# Designing a nanobody against YlbF

The site on YlbF, a Bacillota cell fate regulator, is a largely helical surface where aromatic and aliphatic side chains lie among charged and polar ones. A binder has to cover the greasy parts without burying a charge that has no partner. All structures and outcomes here come from comparing computed predictions, not from measurement.

Target sequence: MRVIEFAKQLGKALAESDEFQKYQQAKQVLDQHEAARVMLDDFRKKQMEYERKKLNGDQLLQPYEEELRKLSAVIGLNPYIREYLMAEFQFSSLMMEVQKIIGKAVGLEMPELENGAGMNAP

Starting nanobody: EVQLVESGGGVVQPGGSLRLSCVASRISSGSQVNAWYRQTPGNQRDWLATILLPDLTFYADSVKGRFTVSRDNAKNTVYLQMNSLRPEDTALYYCRDGNGSYWGQGTLVTVSS

In silico complex, binder last:
């Protein structure tokens, strides 16, 4: 019961944080601009496919790398995408700090755990 | 495991330049260095610059126009070019892996006359 009560308080603090509120606002603005949202979604799908090919040991990746570079340049000029990606980064950074604090408290901050050496890393 | 090594720090006069490097030694897949922070004694680490996507960069207002972040994916290295350095830029500089909470050991930059 006490652990769950503190988890609810942490969730409230996260929901009230500047990082989360800016992230929500940026996501809402991006969603209102369908062309930008679709463009970012397309890029992320292609990026995920590229990473899968790389993990499978495919050797001829340079055309895919060049396509991603060109798409990244285009989406990086879009102000709605830029704001969303930065807000996402800042909120994700807050979440990583929270996870680190929790891990330290229960003894999971050892380098092999944090670096993924003894765990399923990705 | 991932090891991050910052280098290129040193002592420089106001108005000078330095180029910091961060090299990642990858043990797990998907790890990418993507950000620079700095820390002065008694303070939290301050975010300075981030490189998201191959060419999308962001900067804190305090360094915009003076610092430039770049990445060489072939070398798994991120650079921070620091120009027009000021005494308030004196700090321990860290790089960070964006896929995990990995920090380097830091490289000291001292800006003094």
């Amino acid at each position: 019961m006490r652990v769950i009560e503190f988890a609810k308080q942490l969730g409230k603090a996260l929901a009230e944080s500047d990082e989360f509120q800016k992230y929500q606002q940026a996501k809402q603005v991006l969603d209102q601009h369908e062309a930008a949202r679709v463009m970012l979604d397309d890029f992320r799908k292609k990026q995920m496919e590229y990473e899968r090919k790389k993990l499978n040991g495919d050797q001829l990746l340079q055309p895919y790398e060049e396509e991603l570079r060109k798409l990244s340049a285009v989406i990086g000029l879009n102000p709605y995408i830029r704001e969303y990606l930065m807000a996402e980064f800042q909120f994700s950074s807050l979440m990583m700090e929270v996870q680190k604090i929790i891990g330290k408290a229960v003894g999971l901050e050892m380098p092999e755990l944090e670096n993924g050496a003894g765990m399923n890393a990705p | 495991e991932v090891q991050l090594v910052e280098s290129g720090g040193g002592v420089v006069q106001p108005g000078g330049s330095l180029r910091l490097s961060c090299v990642a030694s990858r043990i797990s897949s998907g790890s990418q260095v993507n950000a620079w922070y700095r820390q002065t004694p008694g303070n939290q680490r301050d975010w300075l610059a981030t490189i998201l996507l191959p060419d999308l960069t962001f900067y804190a207002d305090s360094v915009k126009g003076r610092f430039t972040v770049s990445r060489d994916n072939a070398k798994n290295t991120v650079y921070l070019q620091m120009n027009s350095l000021r005494p308030e830029d004196t700090a321990l500089y860290y790089c960070r892996d964006g896929n995990g909470s990995y920090w380097g050991q830091g490289t000291l930059v001292t800006v003094s006359s």

Residues are numbered sequentially along each chain, not by an antibody scheme. At the start, the binder's CDR2 makes most of the contacts, spanning the target's F43, R69, S72, I75, G76, R82, L85, M86 and F89. The binder's framework W47 also rests on target M86 and F89, and its CDR3 residue R96 forms a salt bridge with target E97.

## 1. T57M

T57M, in CDR2, makes the design less likely to bind, by the model. The threonine's backbone hydrogen-bonds to target R82, whereas with methionine the complex cannot be placed reliably, so no new contacts can be read. The starting design remains the running best.

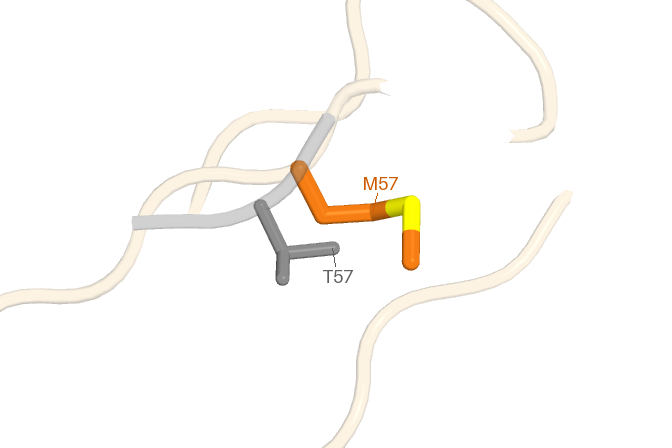
T57M, with no target residue near enough to draw; close-ups show the old side chain in gray, the new in orange and target residues in blue. Each close-up shows one of several predicted models, with close polar atoms joined by dashes; the discussion ignores those that don't recur across predictions.

## 2. T57S

Predicted affinity is lower with T57S. Serine keeps the hydroxyl but has no stable contact with the target, and as the binder shifts, its P54 leaves target R69 and S72. Since methionine also does worse, threonine's beta branch may hold the backbone in position for target R82. T57 stays.

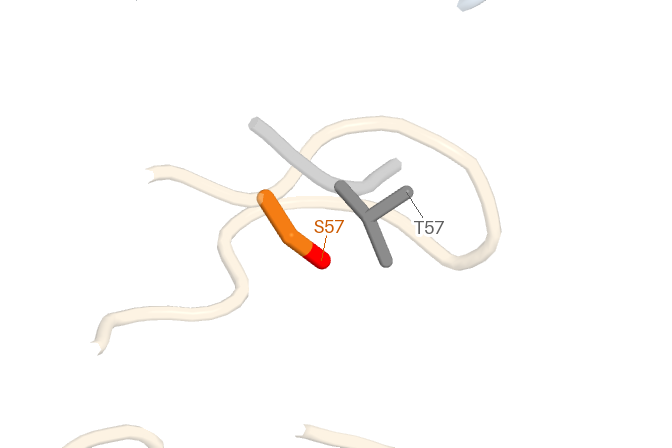
T57S, with no target residue within drawing range.

## 3. N34V

N34V, in CDR1, gives a better predicted binder and becomes the running best. The asparagine only grazes target F89, and valine makes no lasting contact itself. Instead the binder repositions, so that its V33 and A35 meet target F89 while its L52 lets go. The benefit is probably indirect, with valine favoring an extended backbone that presents its neighbors to the ring.

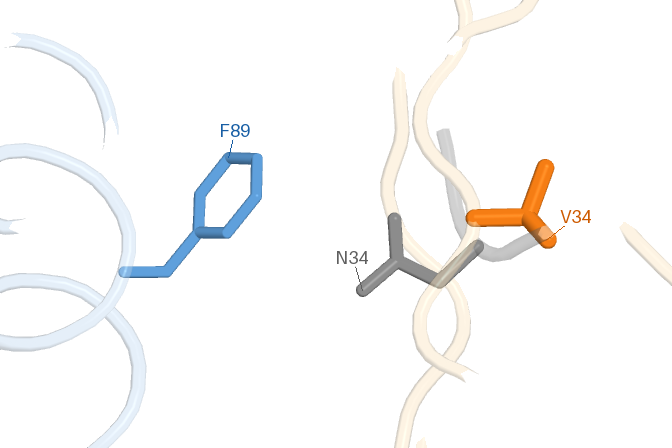
N34V beside target F89.

## 4. L56I

L56I leaves predicted affinity about the same. This CDR2 leucine lies against target G76 and R82, and isoleucine, in a shifted pose, lies against I75 and G76. The binder's R45 also comes near the like-charged target K100. Either aliphatic shape seems to fit, and leucine is retained.

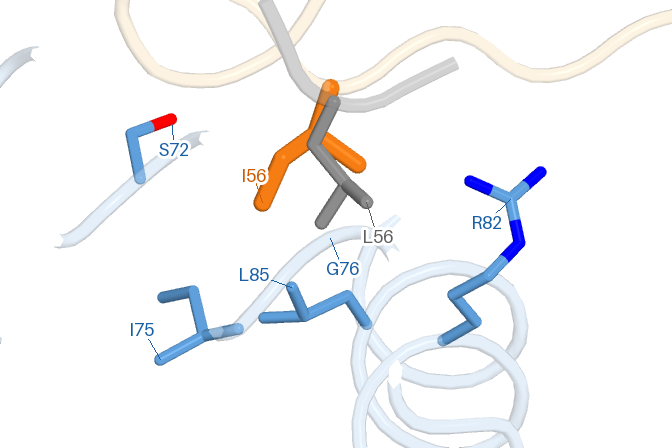
L56I among target S72, I75, G76, R82 and L85.

## 5. G98A

The CDR3 change G98A is predicted to weaken binding and is dropped. Glycine only brushes target F89, while alanine presses against it. The added contact does not explain the loss, though the loop may need glycine's conformational freedom.

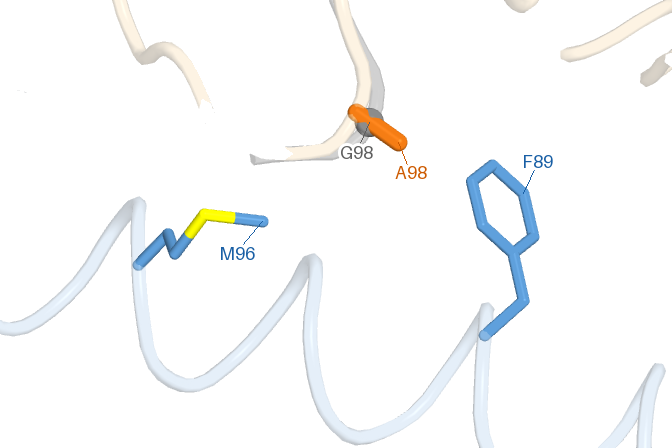
G98A with target F89 and M96.

## 6. G100N

With G100N, also in CDR3, the design is about as likely to bind, by the model. Both residues merely skim target M96, so the amide appears to find no partner. Glycine stays.

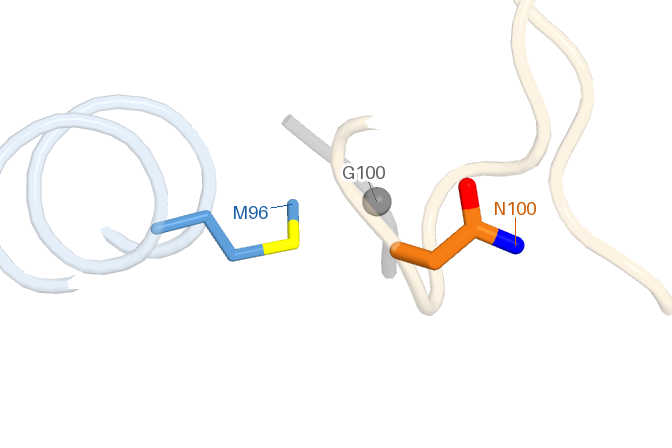
G100N near target M96.

## 7. P54W

P54W, in CDR2, is predicted to strengthen binding and joins N34V in the running best. Proline contacts target L68, R69 and S72. Tryptophan gives up S72 but keeps the other two, reaches F43, Y50 and E65, and hydrogen-bonds to Q47. The binder's F58 also gains target L85. An indole plausibly suits this mixed patch because it offers both a broad nonpolar face and a hydrogen-bond donor.

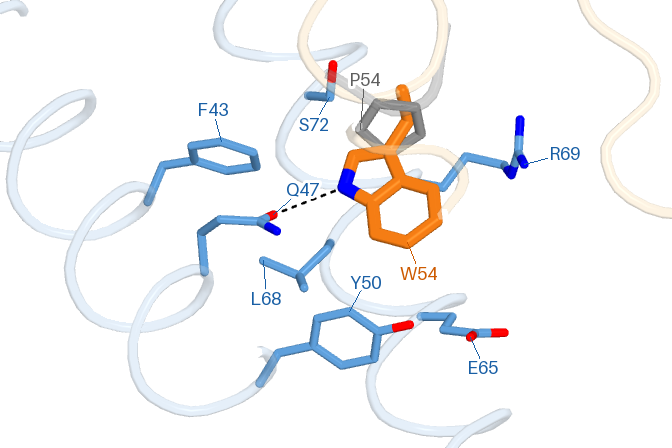
P54W among target F43, Q47, Y50, E65, L68, R69 and S72.

## 8. F58L

F58L makes little difference to predicted affinity. The CDR2 phenylalanine covers target R82, L85 and M86, and leucine keeps only the last two. The binder shifts, its L56 gaining target I75 and L85 while its V33 loses target F89. These gains and losses may roughly cancel, and F58 is kept.

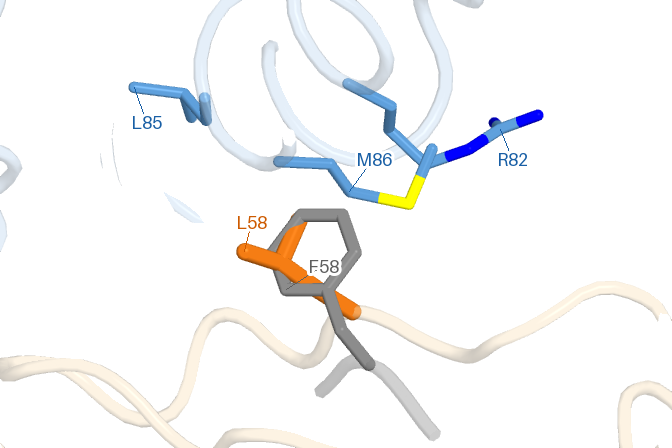
F58L against target R82, L85 and M86.

## 9. S31D

S31D, in CDR1, yields neither a better nor a poorer predicted binder. Serine hydrogen-bonds to target E51, while aspartate sets a negative charge beside that glutamate and the pose moves. The contacts do not explain why this apparent repulsion costs so little. Serine remains.

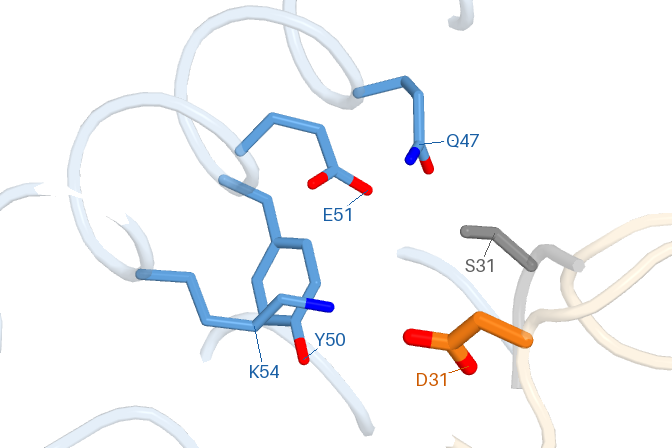
S31D near target Q47, Y50, E51 and K54.

## 10. Y59P

Predicted affinity falls with Y59P, in CDR2, and the change is discarded. Tyrosine has only a glancing contact with target M86, as proline does with R82. Elsewhere the binder's S101 gains target K100, but its W54 loses the hydrogen bond to target Q47. Proline lacks a backbone NH and may distort the strand supporting the loop.

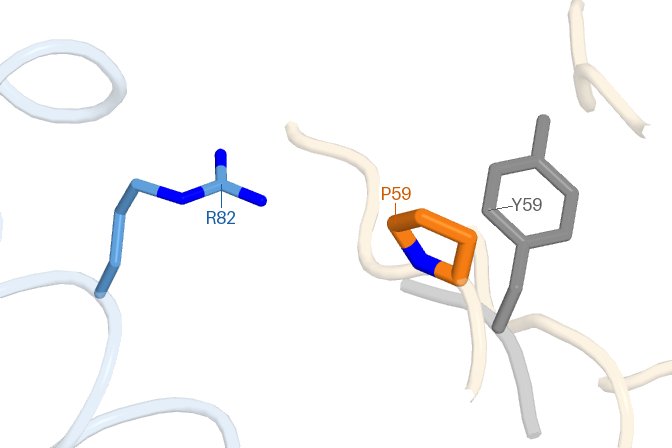
Y59P beside target R82.

## 11. V33T

V33T, in CDR1, makes the design more likely to bind, by the model, so the running best is now V33T/N34V/P54W. Threonine has nearly the shape of valine, with a hydroxyl replacing a methyl, and both sit against target F89. The binder's W54 loses its contact with target F43. These contacts do not account for the gain.

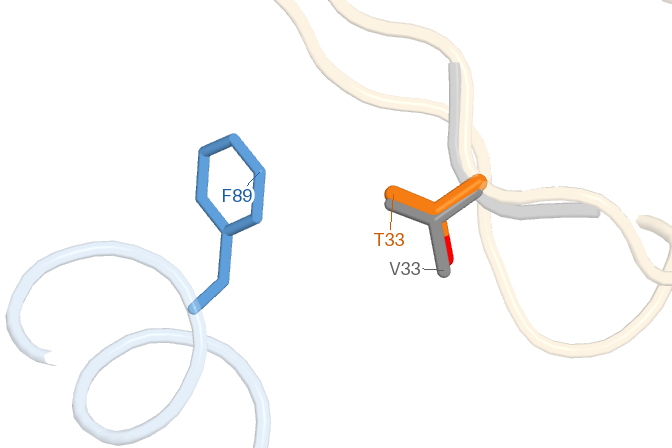
V33T against target F89.

## 12. L56Y

L56Y gives a far poorer predicted binder and is not kept. Leucine rests on target G76, but with tyrosine no trustworthy arrangement of the complex emerges. A glycine lets a partner come very close to its helix, and that space may admit leucine or isoleucine but not a long, rigid aromatic side chain.

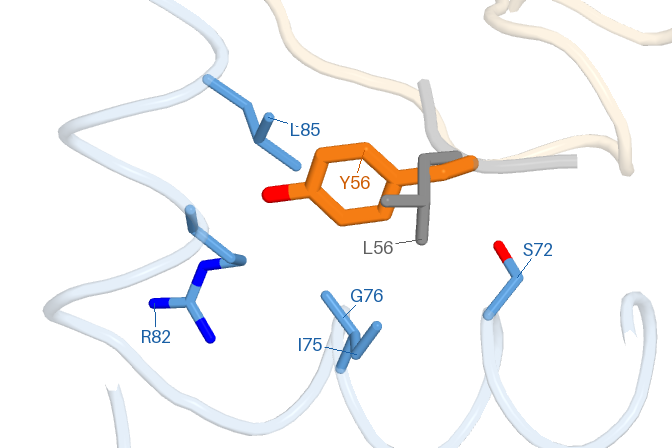
L56Y with target S72, I75, G76, R82 and L85.

## 13. F58L

Repeated with T33 now in the binder, F58L is predicted to weaken binding. Position 58 trades target R82 for L85 and keeps M86. In the shifted pose, the binder's W54 and L56 form backbone hydrogen bonds to target S72, and L56 reaches target I75. However, the binder's S31 loses a hydrogen bond to target Q47, and its T33 and L53 leave target F89 and F43, respectively.

The same change was neutral in trial 8, so its cost appears to depend on the surrounding sequence. F58 stays.

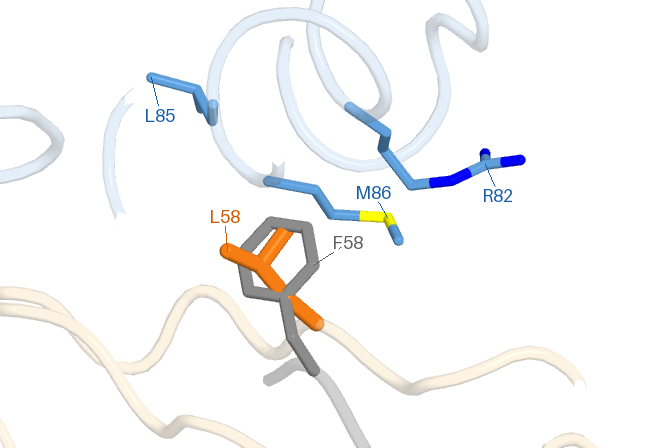
F58L in the T33 background, with target R82, L85 and M86.

## 14. W54L

Predicted affinity is much lower with W54L. Leucine still meets target L68 and R69, but loses Y50, E65 and the hydrogen bond to Q47. The binder's W47 also leaves target Q90 and its L53 loses a backbone hydrogen bond to target S72, although its L52 gains target L85. Hydrophobicity alone seems unable to replace the indole's reach and donor, and tryptophan is retained.

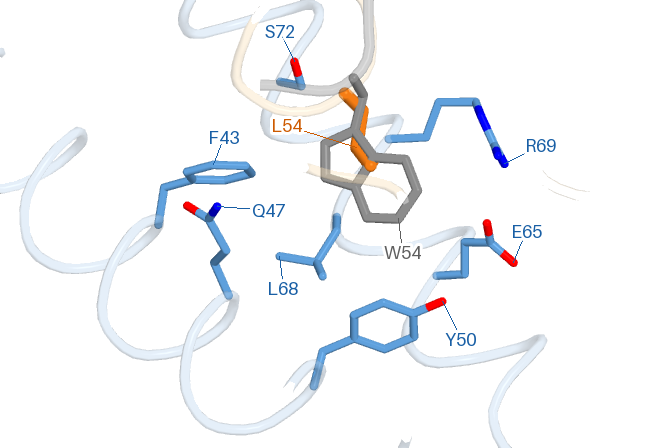
W54L among target F43, Q47, Y50, E65, L68, R69 and S72.

## 15. N99T

The CDR3 change N99T has no clear effect on predicted binding. Asparagine lightly touches target M96 and E114, and threonine only M96, suggesting that little depends on this peripheral side chain. N99 remains.

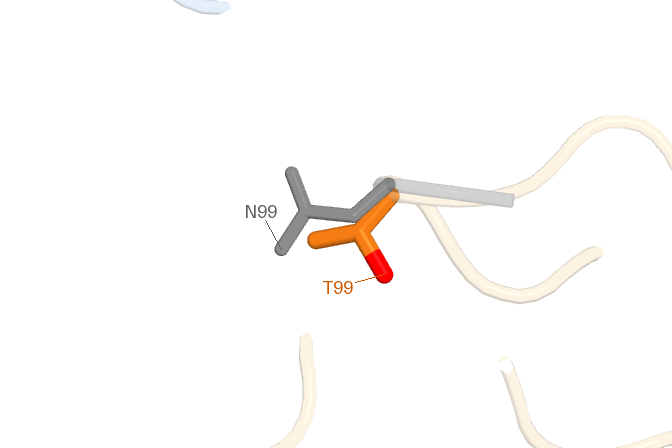
N99T, with no target residue close enough to show.

## 16. S101G

With S101G, in CDR3, predicted affinity holds roughly level. Serine leans on target K100 and hydrogen-bonds to it through the backbone, whereas glycine just grazes target M96 and K100. The lost interaction apparently contributes little, and the running best is unchanged.

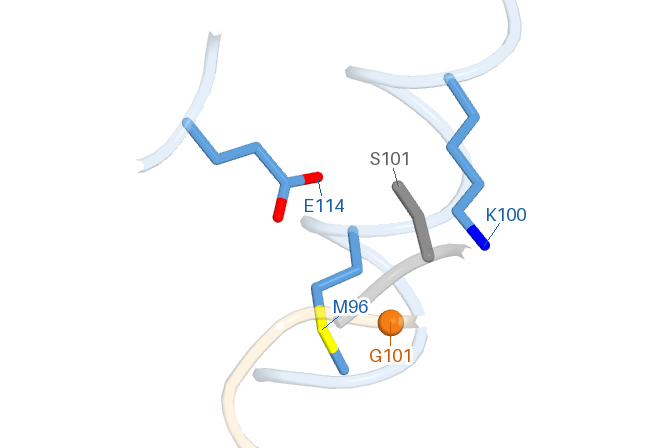
S101G near target M96, K100 and E114.

## 17. S101D

S101D leaves the design about as likely to bind, by the model. Aspartate replaces serine's contacts with a salt bridge to target K100 and packing against target M96. Meanwhile, the binder's R96 exchanges its salt bridge with target E97 for a hydrogen bond to target S93. One ion pair may simply offset the other, and serine stays.

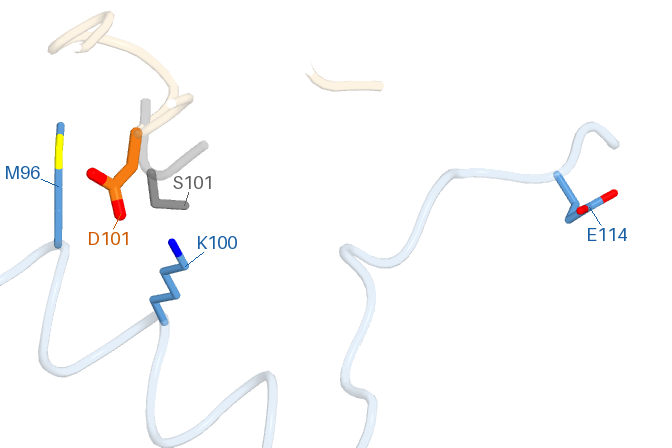
S101D with target M96, K100 and E114.

## 18. W54V

W54V produces a poorer predicted binder and is set aside. Valine reaches only target R69 and S72, giving up Q47, Y50, E65 and L68. As the pose shifts, the binder's L53 loses its backbone hydrogen bond to target S72, and its R96 moves from target E97 to S93. Like proline and leucine, valine seems too small to span the patch, though the contacts leave unclear why leucine fares worse still.

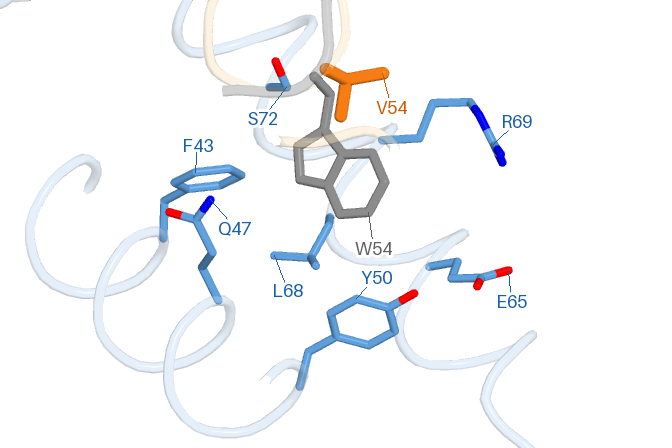
W54V among target F43, Q47, Y50, E65, L68, R69 and S72.

## 19. Y59F

Predicted affinity is essentially unchanged by Y59F. Both rings make only faint contact with target M86, so the hydroxyl looks dispensable. Together with the proline result, this suggests a mainly structural role for the position. Tyrosine is kept.

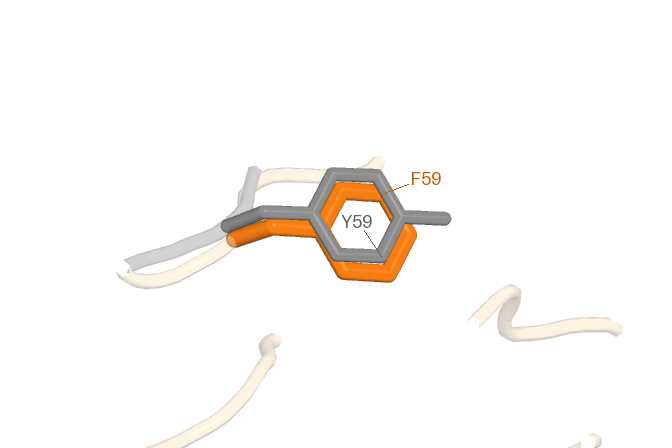
Y59F, with no target residue near enough to appear.

## What the target wants from a binder

The best design overall is V33T/N34V/P54W, a far better predicted binder than the start, with a confidently modelled interface.

Final sequence: EVQLVESGGGVVQPGGSLRLSCVASRISSGSQTVAWYRQTPGNQRDWLATILLWDLTFYADSVKGRFTVSRDNAKNTVYLQMNSLRPEDTALYYCRDGNGSYWGQGTLVTVSS

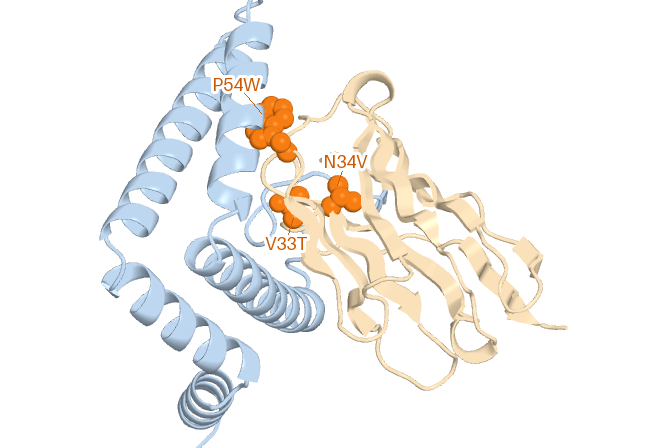
The whole final complex, with the target in pale blue, the binder in pale orange and side chains that differ from the start as orange spheres.

The predictions favor close coverage of target F89, here by the binder's T33, A35, W47 and T50, with valine at binder position 34 apparently helping indirectly. At binder position 54 they favor tryptophan, which spans target Y50, E65, L68 and R69 and hydrogen-bonds to Q47.

Between these two patches, the binder's L53 covers target F43 and L85. The rest of that loop does best in the model with leucine or isoleucine at 56 against target G76, threonine at 57 with its backbone bonded to target R82, and phenylalanine at 58 over target R82 and M86.

Polar contacts complete the modelled interface, pairing the binder's S31 with target Q47 and E51, its D55 with target R69, its R96 with target E97 and its S101 with target K100. The changes tried at binder positions 31, 99, 100 and 101 make little predicted difference.

In the binder, the predictions argue most strongly against leucine at 54 and tyrosine at 56. They also disfavor valine at 54, methionine or serine at 57, proline at 59, alanine at 98 and, once T33 is present, leucine at 58.